Researcher: The target is interleukin-5 from Notamacropus eugenii: GIATGNPVSRLVTETLSLITAHRTLLIGNGTLRISIPDPQNHPLCIEEIFQGIETLKNQTAEENVVEKIFQNLSSLKGYITAKEKQCGGERRRVEQFLDYLEEFLRTINIEWNTEWTVES

The starting antibody Fv, numbered sequentially along each chain, is: VH: QVQLVQSGAEVKKPGSSVKVSCKASGYTFTDYGINWVRQAPGQGLEYLGIILPIFGMRNYNEKFKGRVTITADKSTSTAYMELSSLRSEDTAVYYCARGPILLLLAGDDDDVWGQGTMVTVSS VL: DVVMTQSPLSLPVTLGQPASISCRSSQSLVLPFGNNLLYWFQQRPGQSPRRLIYQASNRASGVPDRFSGSGSGTDFTLKISRVEAEDVGVYYCMQSLQKPWTFGQGTKLEIK

This is the structural model for those sequences.
Amino acid sequence: GIATGNPVSRLVTETLSLITAHRTLLIGNGTLRISIPDPQNHPLCIEEIFQGIETLKNQTAEENVVEKIFQNLSSLKGYITAKEKQCGGERRRVEQFLDYLEEFLRTINIEWNTEWTVES
Amino acid sequence: QVQLVQSGAEVKKPGSSVKVSCKASGYTFTDYGINWVRQAPGQGLEYLGIILPIFGMRNYNEKFKGRVTITADKSTSTAYMELSSLRSEDTAVYYCARGPILLLLAGDDDDVWGQGTMVTVSS
Amino acid sequence: DVVMTQSPLSLPVTLGQPASISCRSSQSLVLPFGNNLLYWFQQRPGQSPRRLIYQASNRASGVPDRFSGSGSGTDFTLKISRVEAEDVGVYYCMQSLQKPWTFGQGTKLEIK
């Protein structure tokens, strides 16, 4: 058919929903610190995001939710093939890392929020 | 070396169609998008649309809605732009240009342009 | 459509002197991360365009450091600190925030 799913938008929307629904549990007691990229530099810091998710996965009782987020981000990485850079950044609370991740996902969604047609 | 090589110049009559090819080499074709831009003689640049070969997804400038079709053949690493119902105003140099799939992830060296294809529409 | 307006449209410059080109958009081009989806292209006579600046202020590979971009939101500037003979050509700004991507009218740089 003419209409097809947008795999990037689907993964972004699903991941945002997971973060929103489980935000309090993901934050936990607030003692964990995760390196986040400087938001003023650029979104090429995808590797920092994956490192942060791994840190969160190893430290939280909510392993199933974090694993799903990781899987969705891994799938997104397969569609985002631009050259990756490590940006380095300060270690921040989990809440701040989740804010960064949500903003990164919303920014991707803004760029991909357009009418696409699919060649069959 | 990364390059985009376009098909040769064409002379067309009004009401006909033209299909310009853009063959990519020197990189993984599905890692980037292919944009199409035209330039009428003595005029500025005008965007036509984009294809993302990895997904087969396309977006067209609505100005050309119904007249422009952009396709790609992953097996030959070639993108195509077809413009139908040609008019004299469509006389232009047509360019293909490689760009990132996500502009948020643009890098220093993503930009590669074809040499351009002159399309002349005259009676 | 986002309208991109360049000034001046014609820019005669004495060799070795600075040049400045303005680009204004009808909508803000800034993203939540503070980056701007604004690009500068150069087209030398008889050649295909090439990208000079991406995301308002980042030089593309192989672009001399005499070229710089600045600005945010709706107002952007391309500067050439010392114009050389090879800089003759037409310069375009382009926005990529909203499809269709749109270009400014072009600024023709010439040596006096």

Modeller: All structures and binding effects here are computed predictions, untested by experiment.

Researcher: Does heavy-chain p.Arg58Ala, in CDR-H2, improve the fit to the target?

Modeller: Yes, predicted binding improves. Arginine lies against target Glu119 and makes a backbone hydrogen bond with target Thr117. Alanine keeps that bond, while heavy-chain Tyr60 gains a hydrogen bond to Glu119, perhaps because the long side chain is out of the way. The mutation enters the parent.

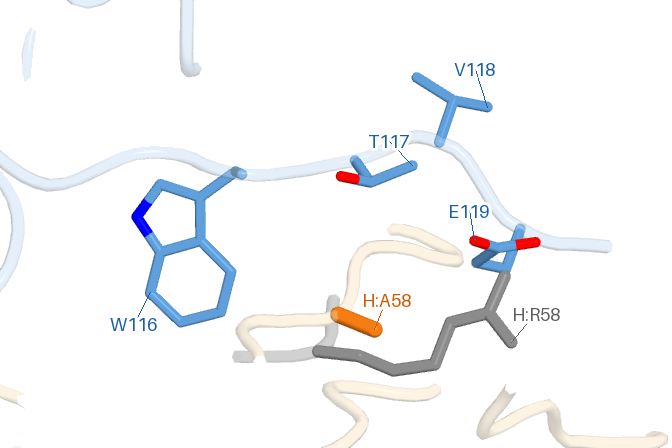
Heavy-chain p.Arg58Ala, with the old side chain gray, the new one orange, and target Thr117 and Glu119 blue. Here and below, any dashes link polar atoms that lie close in one sampled model; some don't hold up in repeat predictions, and the text doesn't count them.

Researcher: With heavy-chain p.Leu102Ile, in CDR-H3, would you expect a stronger or weaker binder?

Modeller: Stronger, by prediction. Leucine touches target Glu111 and Trp112, whereas isoleucine meets target Ile108. Branching nearer the backbone may redirect the hydrophobic side chain usefully in this parent. Ile102 is carried forward.

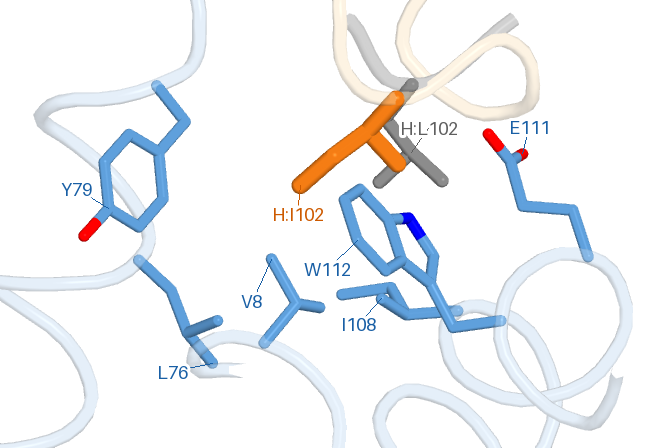
Heavy-chain p.Leu102Ile beside target Ile108, Glu111 and Trp112.

Researcher: Assume heavy-chain p.Leu105His is introduced in the same loop. Is binding predicted to drop?

Modeller: Yes, it is predicted to drop. Leucine contacts target Leu44 and Ile80; histidine keeps Leu44 but trades Ile80 for Ala82. A polar ring probably suits these hydrophobic surroundings poorly. The parent stands.

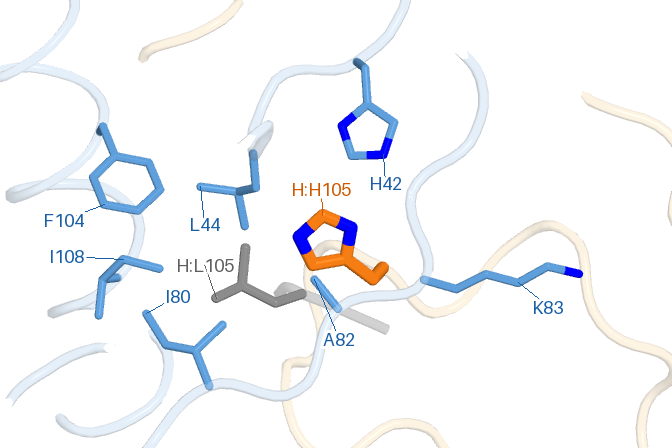
Heavy-chain p.Leu105His among target Leu44, Ile80 and Ala82.

Researcher: Does heavy-chain p.Leu105Phe improve complementarity there?

Modeller: Yes, modelled binding improves. Phenylalanine retains target Leu44 and Ile80 and also reaches target Pro43, Ile46, Phe104 and Ile108. The large nonpolar ring appears to fill a hydrophobic pocket that leucine only partly occupies, without burying polar atoms as histidine would. Phe105 joins the parent.

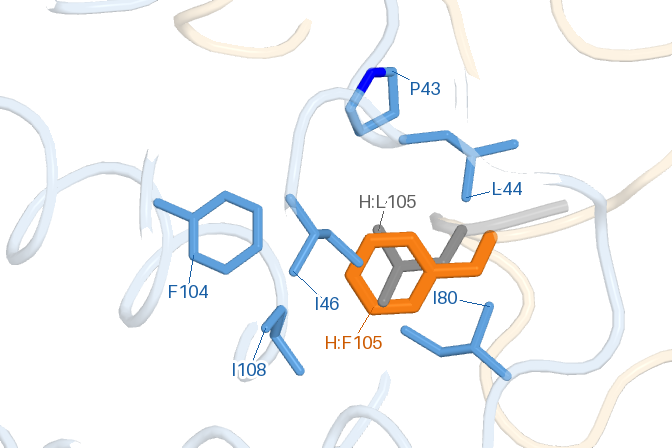
Heavy-chain p.Leu105Phe among target Pro43, Leu44, Ile46, Ile80, Phe104 and Ile108.

Researcher: Would heavy-chain p.Phe55Ile, in CDR-H2, make a stronger or weaker binder?

Modeller: Neither; the prediction is comparable to the parent's. Isoleucine preserves contact with target Pro7, Tyr79 and Trp112 but loses Val8. A smaller hydrophobic group seems to cover enough of this patch. The parent keeps phenylalanine.

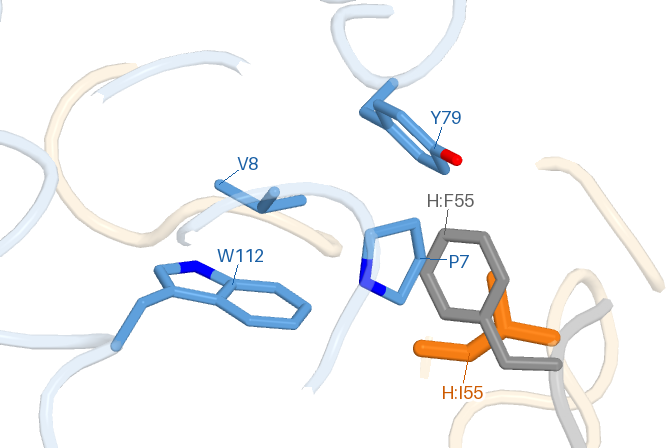
Heavy-chain p.Phe55Ile beside target Pro7, Val8, Tyr79 and Trp112.

Researcher: Suppose CDR-H3 carries heavy-chain p.Ala106Val. Is binding predicted to fall?

Modeller: No, it is predicted to stay level. Both side chains only graze target Leu44 and Ala82, so the extra methyl groups probably bury little surface. Alanine stays.

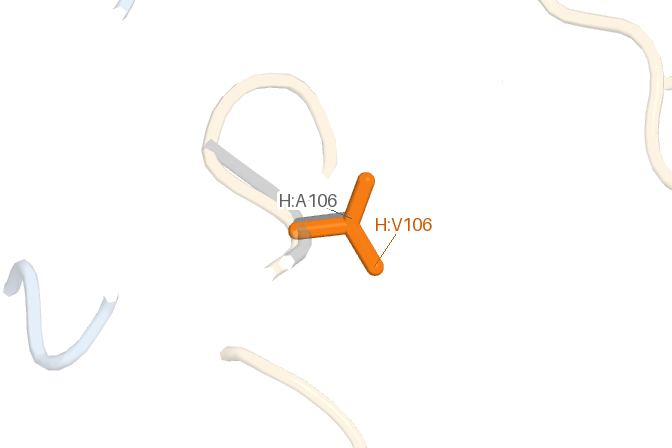
Heavy-chain p.Ala106Val, with no target residue close enough to draw.

Researcher: Does reverting with heavy-chain p.Ile102Leu improve the interface?

Modeller: No, predicted binding is unchanged. In this parent, either isomer touches target Val8, Tyr79 and Trp112. Isoleucine's earlier advantage may depend on its surroundings, which now include heavy-chain Phe105. The parent retains Ile102.

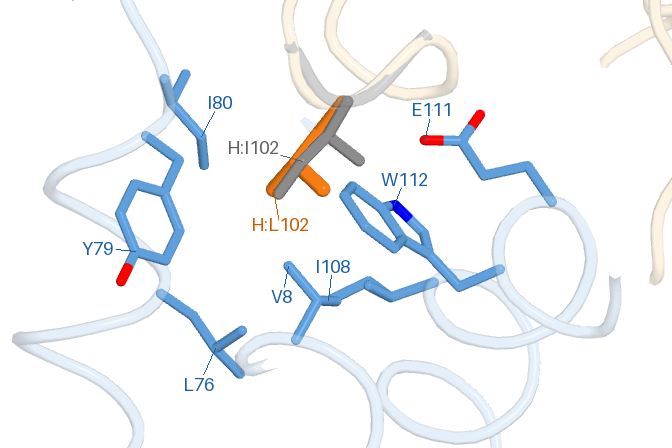
Heavy-chain p.Ile102Leu near target Val8, Tyr79 and Trp112.

Researcher: Would you call the binder stronger or weaker with heavy-chain p.Ile102Asn?

Modeller: Weaker, in the prediction. Asparagine forms hydrogen bonds to target Glu111 and the backbone of target Tyr79 and Thr81, but gives up isoleucine's packing against Val8, Tyr79 and Trp112. The new bonds probably cannot repay both the lost hydrophobic contact and the cost of stripping water from an amide. Isoleucine remains.

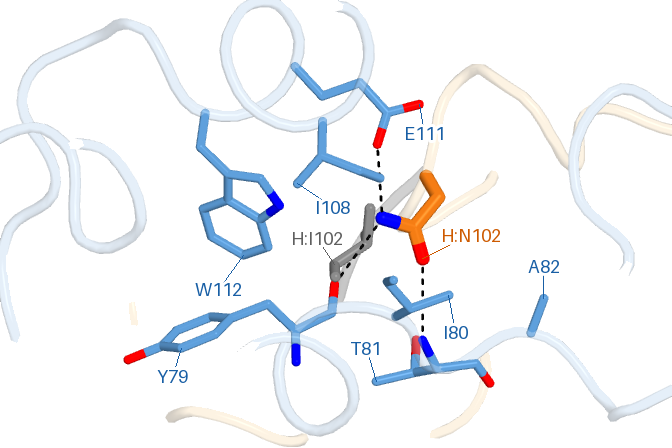
Heavy-chain p.Ile102Asn near target Tyr79, Thr81, Glu111 and Trp112.

Researcher: Assume heavy-chain p.Met57Ile is made in CDR-H2. Does predicted binding drop?

Modeller: No, it is expected to hold steady. Both residues contact target Trp116 and Val118, while isoleucine exchanges target Asn6 and Pro7 for Trp112. That looks like an even trade, and methionine is kept.

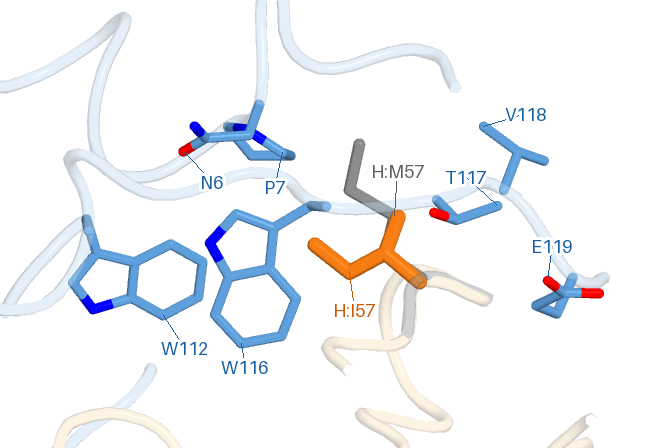
Heavy-chain p.Met57Ile among target Asn6, Pro7, Trp112, Trp116 and Val118.

Researcher: Does heavy-chain p.Ala58Tyr improve complementarity?

Modeller: No, computed binding is about the same. Tyrosine keeps the backbone bond to target Thr117 and adds packing against Thr117 and Glu119. Arginine also reaches Glu119, so side-chain contact from this position seems insufficient to help. Alanine stays in the parent.

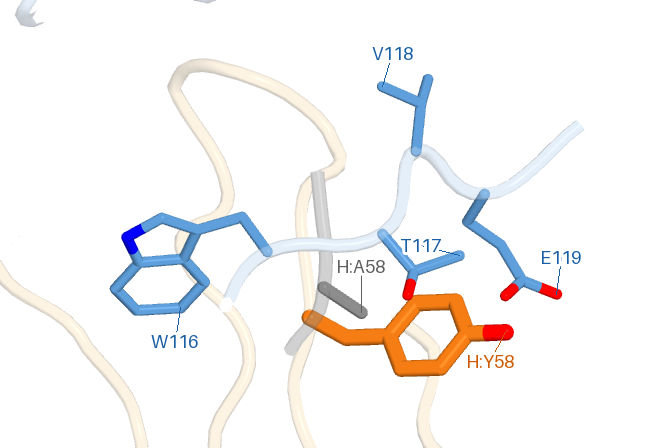
Heavy-chain p.Ala58Tyr alongside target Thr117 and Glu119.

Researcher: Would light-chain p.Gln55Leu, in CDR-L2, give a stronger or weaker binder?

Modeller: Neither; predicted binding is comparable. Glutamine only brushes target Pro43, and leucine is similarly marginal against target His42 and Pro43. The position seems too peripheral for added hydrophobicity to matter, and the parent is unchanged.

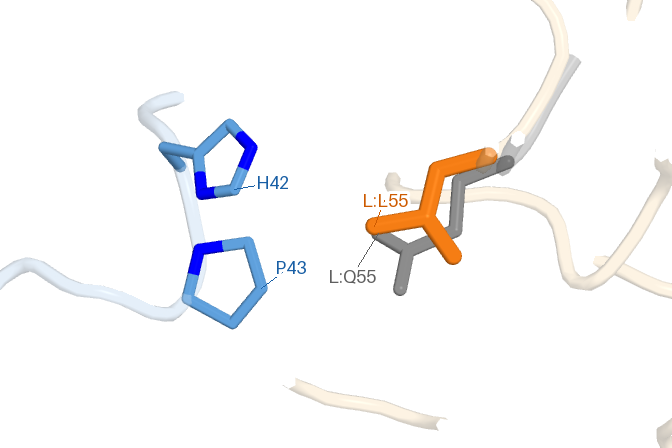
Light-chain p.Gln55Leu near target His42 and Pro43.

Researcher: If a trial introduces heavy-chain p.Asn59Tyr in CDR-H2, is binding expected to drop?

Modeller: No, it is predicted to stay level. Asparagine's hydrogen bonds to target Thr114 and the Glu115 backbone disappear, while tyrosine still rests against target Trp116. Those bonds may offer little advantage over bonding with water. Asparagine is retained.

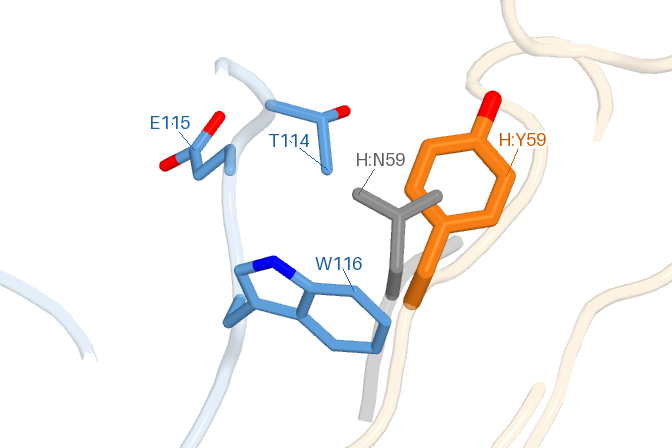
Heavy-chain p.Asn59Tyr beside target Thr114, Glu115 and Trp116.

Researcher: Does heavy-chain p.Leu103Val, in CDR-H3, improve the fit?

Modeller: No, modelled binding is unchanged. Both residues hydrogen-bond to target Glu111 through their backbone, and valine adds some packing against it. The backbone bond may be what counts here. Leucine stays.

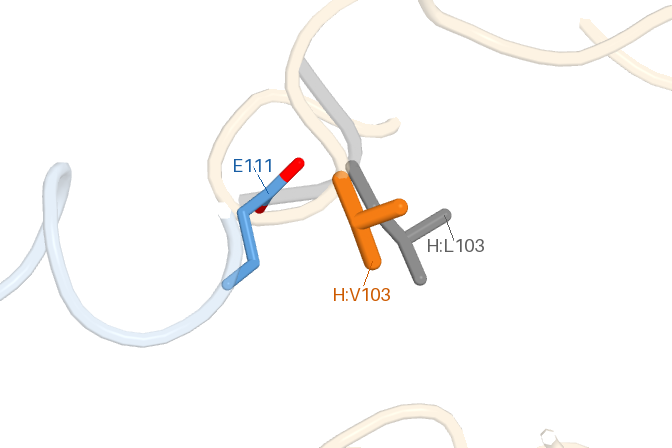
Heavy-chain p.Leu103Val next to target Glu111.

Researcher: With heavy-chain p.Leu52Val in CDR-H2, is the binder stronger or weaker?

Modeller: Stronger, as modelled. Valine touches target Trp112 and Trp116 just as leucine does, so its own contacts do not explain the gain. The shorter side chain may let CDR-H3 settle differently: heavy-chain Ile101 gains a backbone hydrogen bond to target Trp112, and heavy-chain Ile102 trades target Tyr79 for Ile108, though heavy-chain Leu104 loses its backbone bond to target Glu111. Val52 enters the parent.

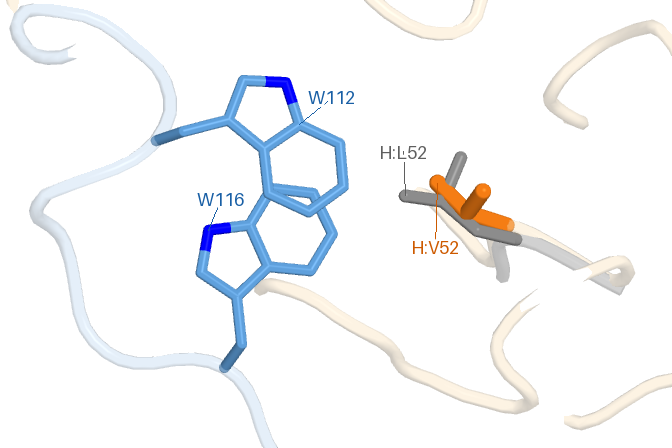
Heavy-chain p.Leu52Val beside target Trp112 and Trp116.

Researcher: Assume light-chain p.Pro32Arg is introduced in CDR-L1. Is binding predicted to fall?

Modeller: No, the prediction stays level. Arginine preserves proline's contact with target Glu103 and adds a salt bridge to it. The cost of desolvating the charges and ordering a flexible side chain may cancel that attraction. Proline is kept.

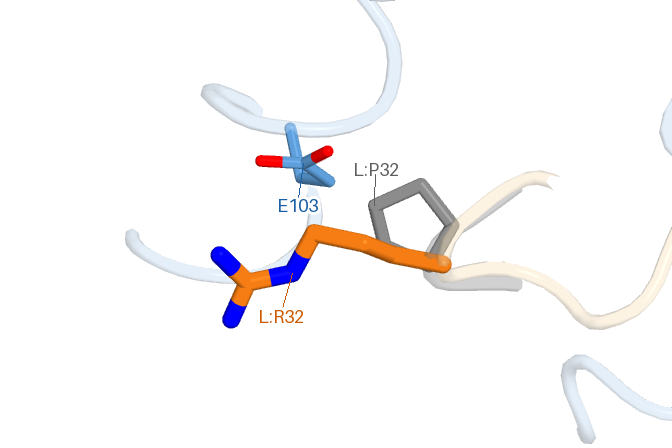
Light-chain p.Pro32Arg next to target Glu103.

Researcher: Does heavy-chain p.Leu104Phe, in CDR-H3, improve complementarity?

Modeller: No, predicted binding is unchanged. Leucine contacts target Pro43, Thr107 and Ile108, while phenylalanine keeps Pro43 and Thr107 alone. The ring apparently finds no extra pocket to fill, and leucine remains.

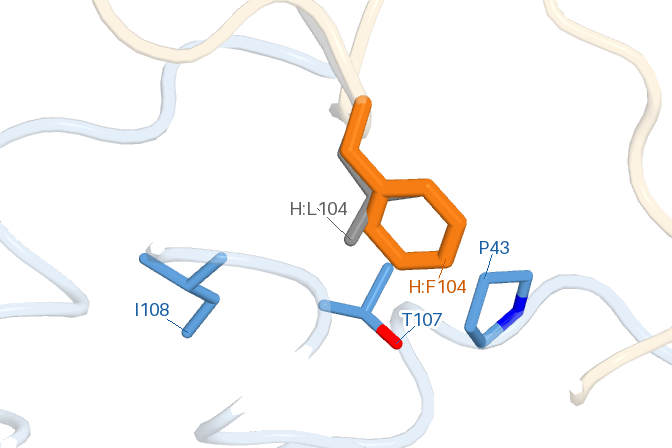
Heavy-chain p.Leu104Phe near target Pro43, Thr107 and Ile108.

Researcher: Which design comes out best overall?

Modeller: The one combining heavy-chain p.Leu52Val, p.Arg58Ala, p.Leu102Ile and p.Leu105Phe with the original light chain. It is predicted to bind far better than the starting design, and its interface is modelled with confidence. Its sequence is: VH: QVQLVQSGAEVKKPGSSVKVSCKASGYTFTDYGINWVRQAPGQGLEYLGIIVPIFGMANYNEKFKGRVTITADKSTSTAYMELSSLRSEDTAVYYCARGPIILLFAGDDDDVWGQGTMVTVSS VL: DVVMTQSPLSLPVTLGQPASISCRSSQSLVLPFGNNLLYWFQQRPGQSPRRLIYQASNRASGVPDRFSGSGSGTDFTLKISRVEAEDVGVYYCMQSLQKPWTFGQGTKLEIK

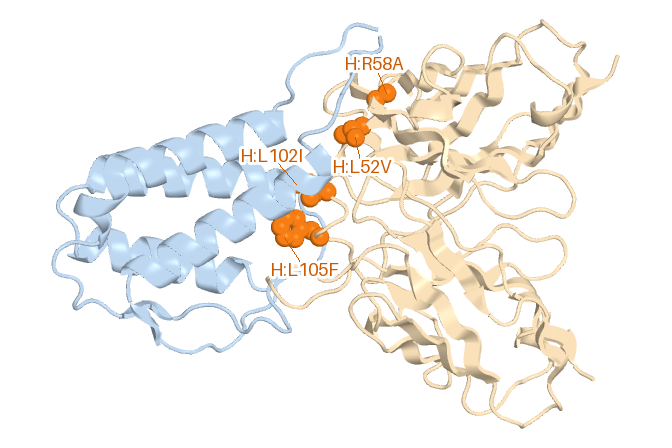
The whole final complex, with the target pale blue, the binder pale orange and the side chains that differ from the start as orange spheres.

Researcher: What does this target want from a binder?

Modeller: The predictions favor hydrophobic side chains shaped to their sites. In heavy-chain CDR-H3, that means phenylalanine at 105, reaching target Pro43, Ile46, Ile80, Phe104 and Ile108, and a branched aliphatic residue at 102 near target Val8 and Trp112. In heavy-chain CDR-H2, they favor compact valine at 52 against target Trp112 and Trp116, with some freedom among nonpolar residues at 55 and 57. Heavy-chain positions 58 and 103 bond through their backbones to target Thr117 and Glu111 respectively, and alanine suffices at 58. Light-chain Phe33 covers target Tyr100 and Phe104, though no trial tests it.

The predictions argue against arginine at heavy-chain 58 and against polar replacements at heavy-chain 102 and 105, even when new hydrogen bonds form. Extra hydrophobicity at the rim or a salt bridge to target Glu103 brings no predicted gain.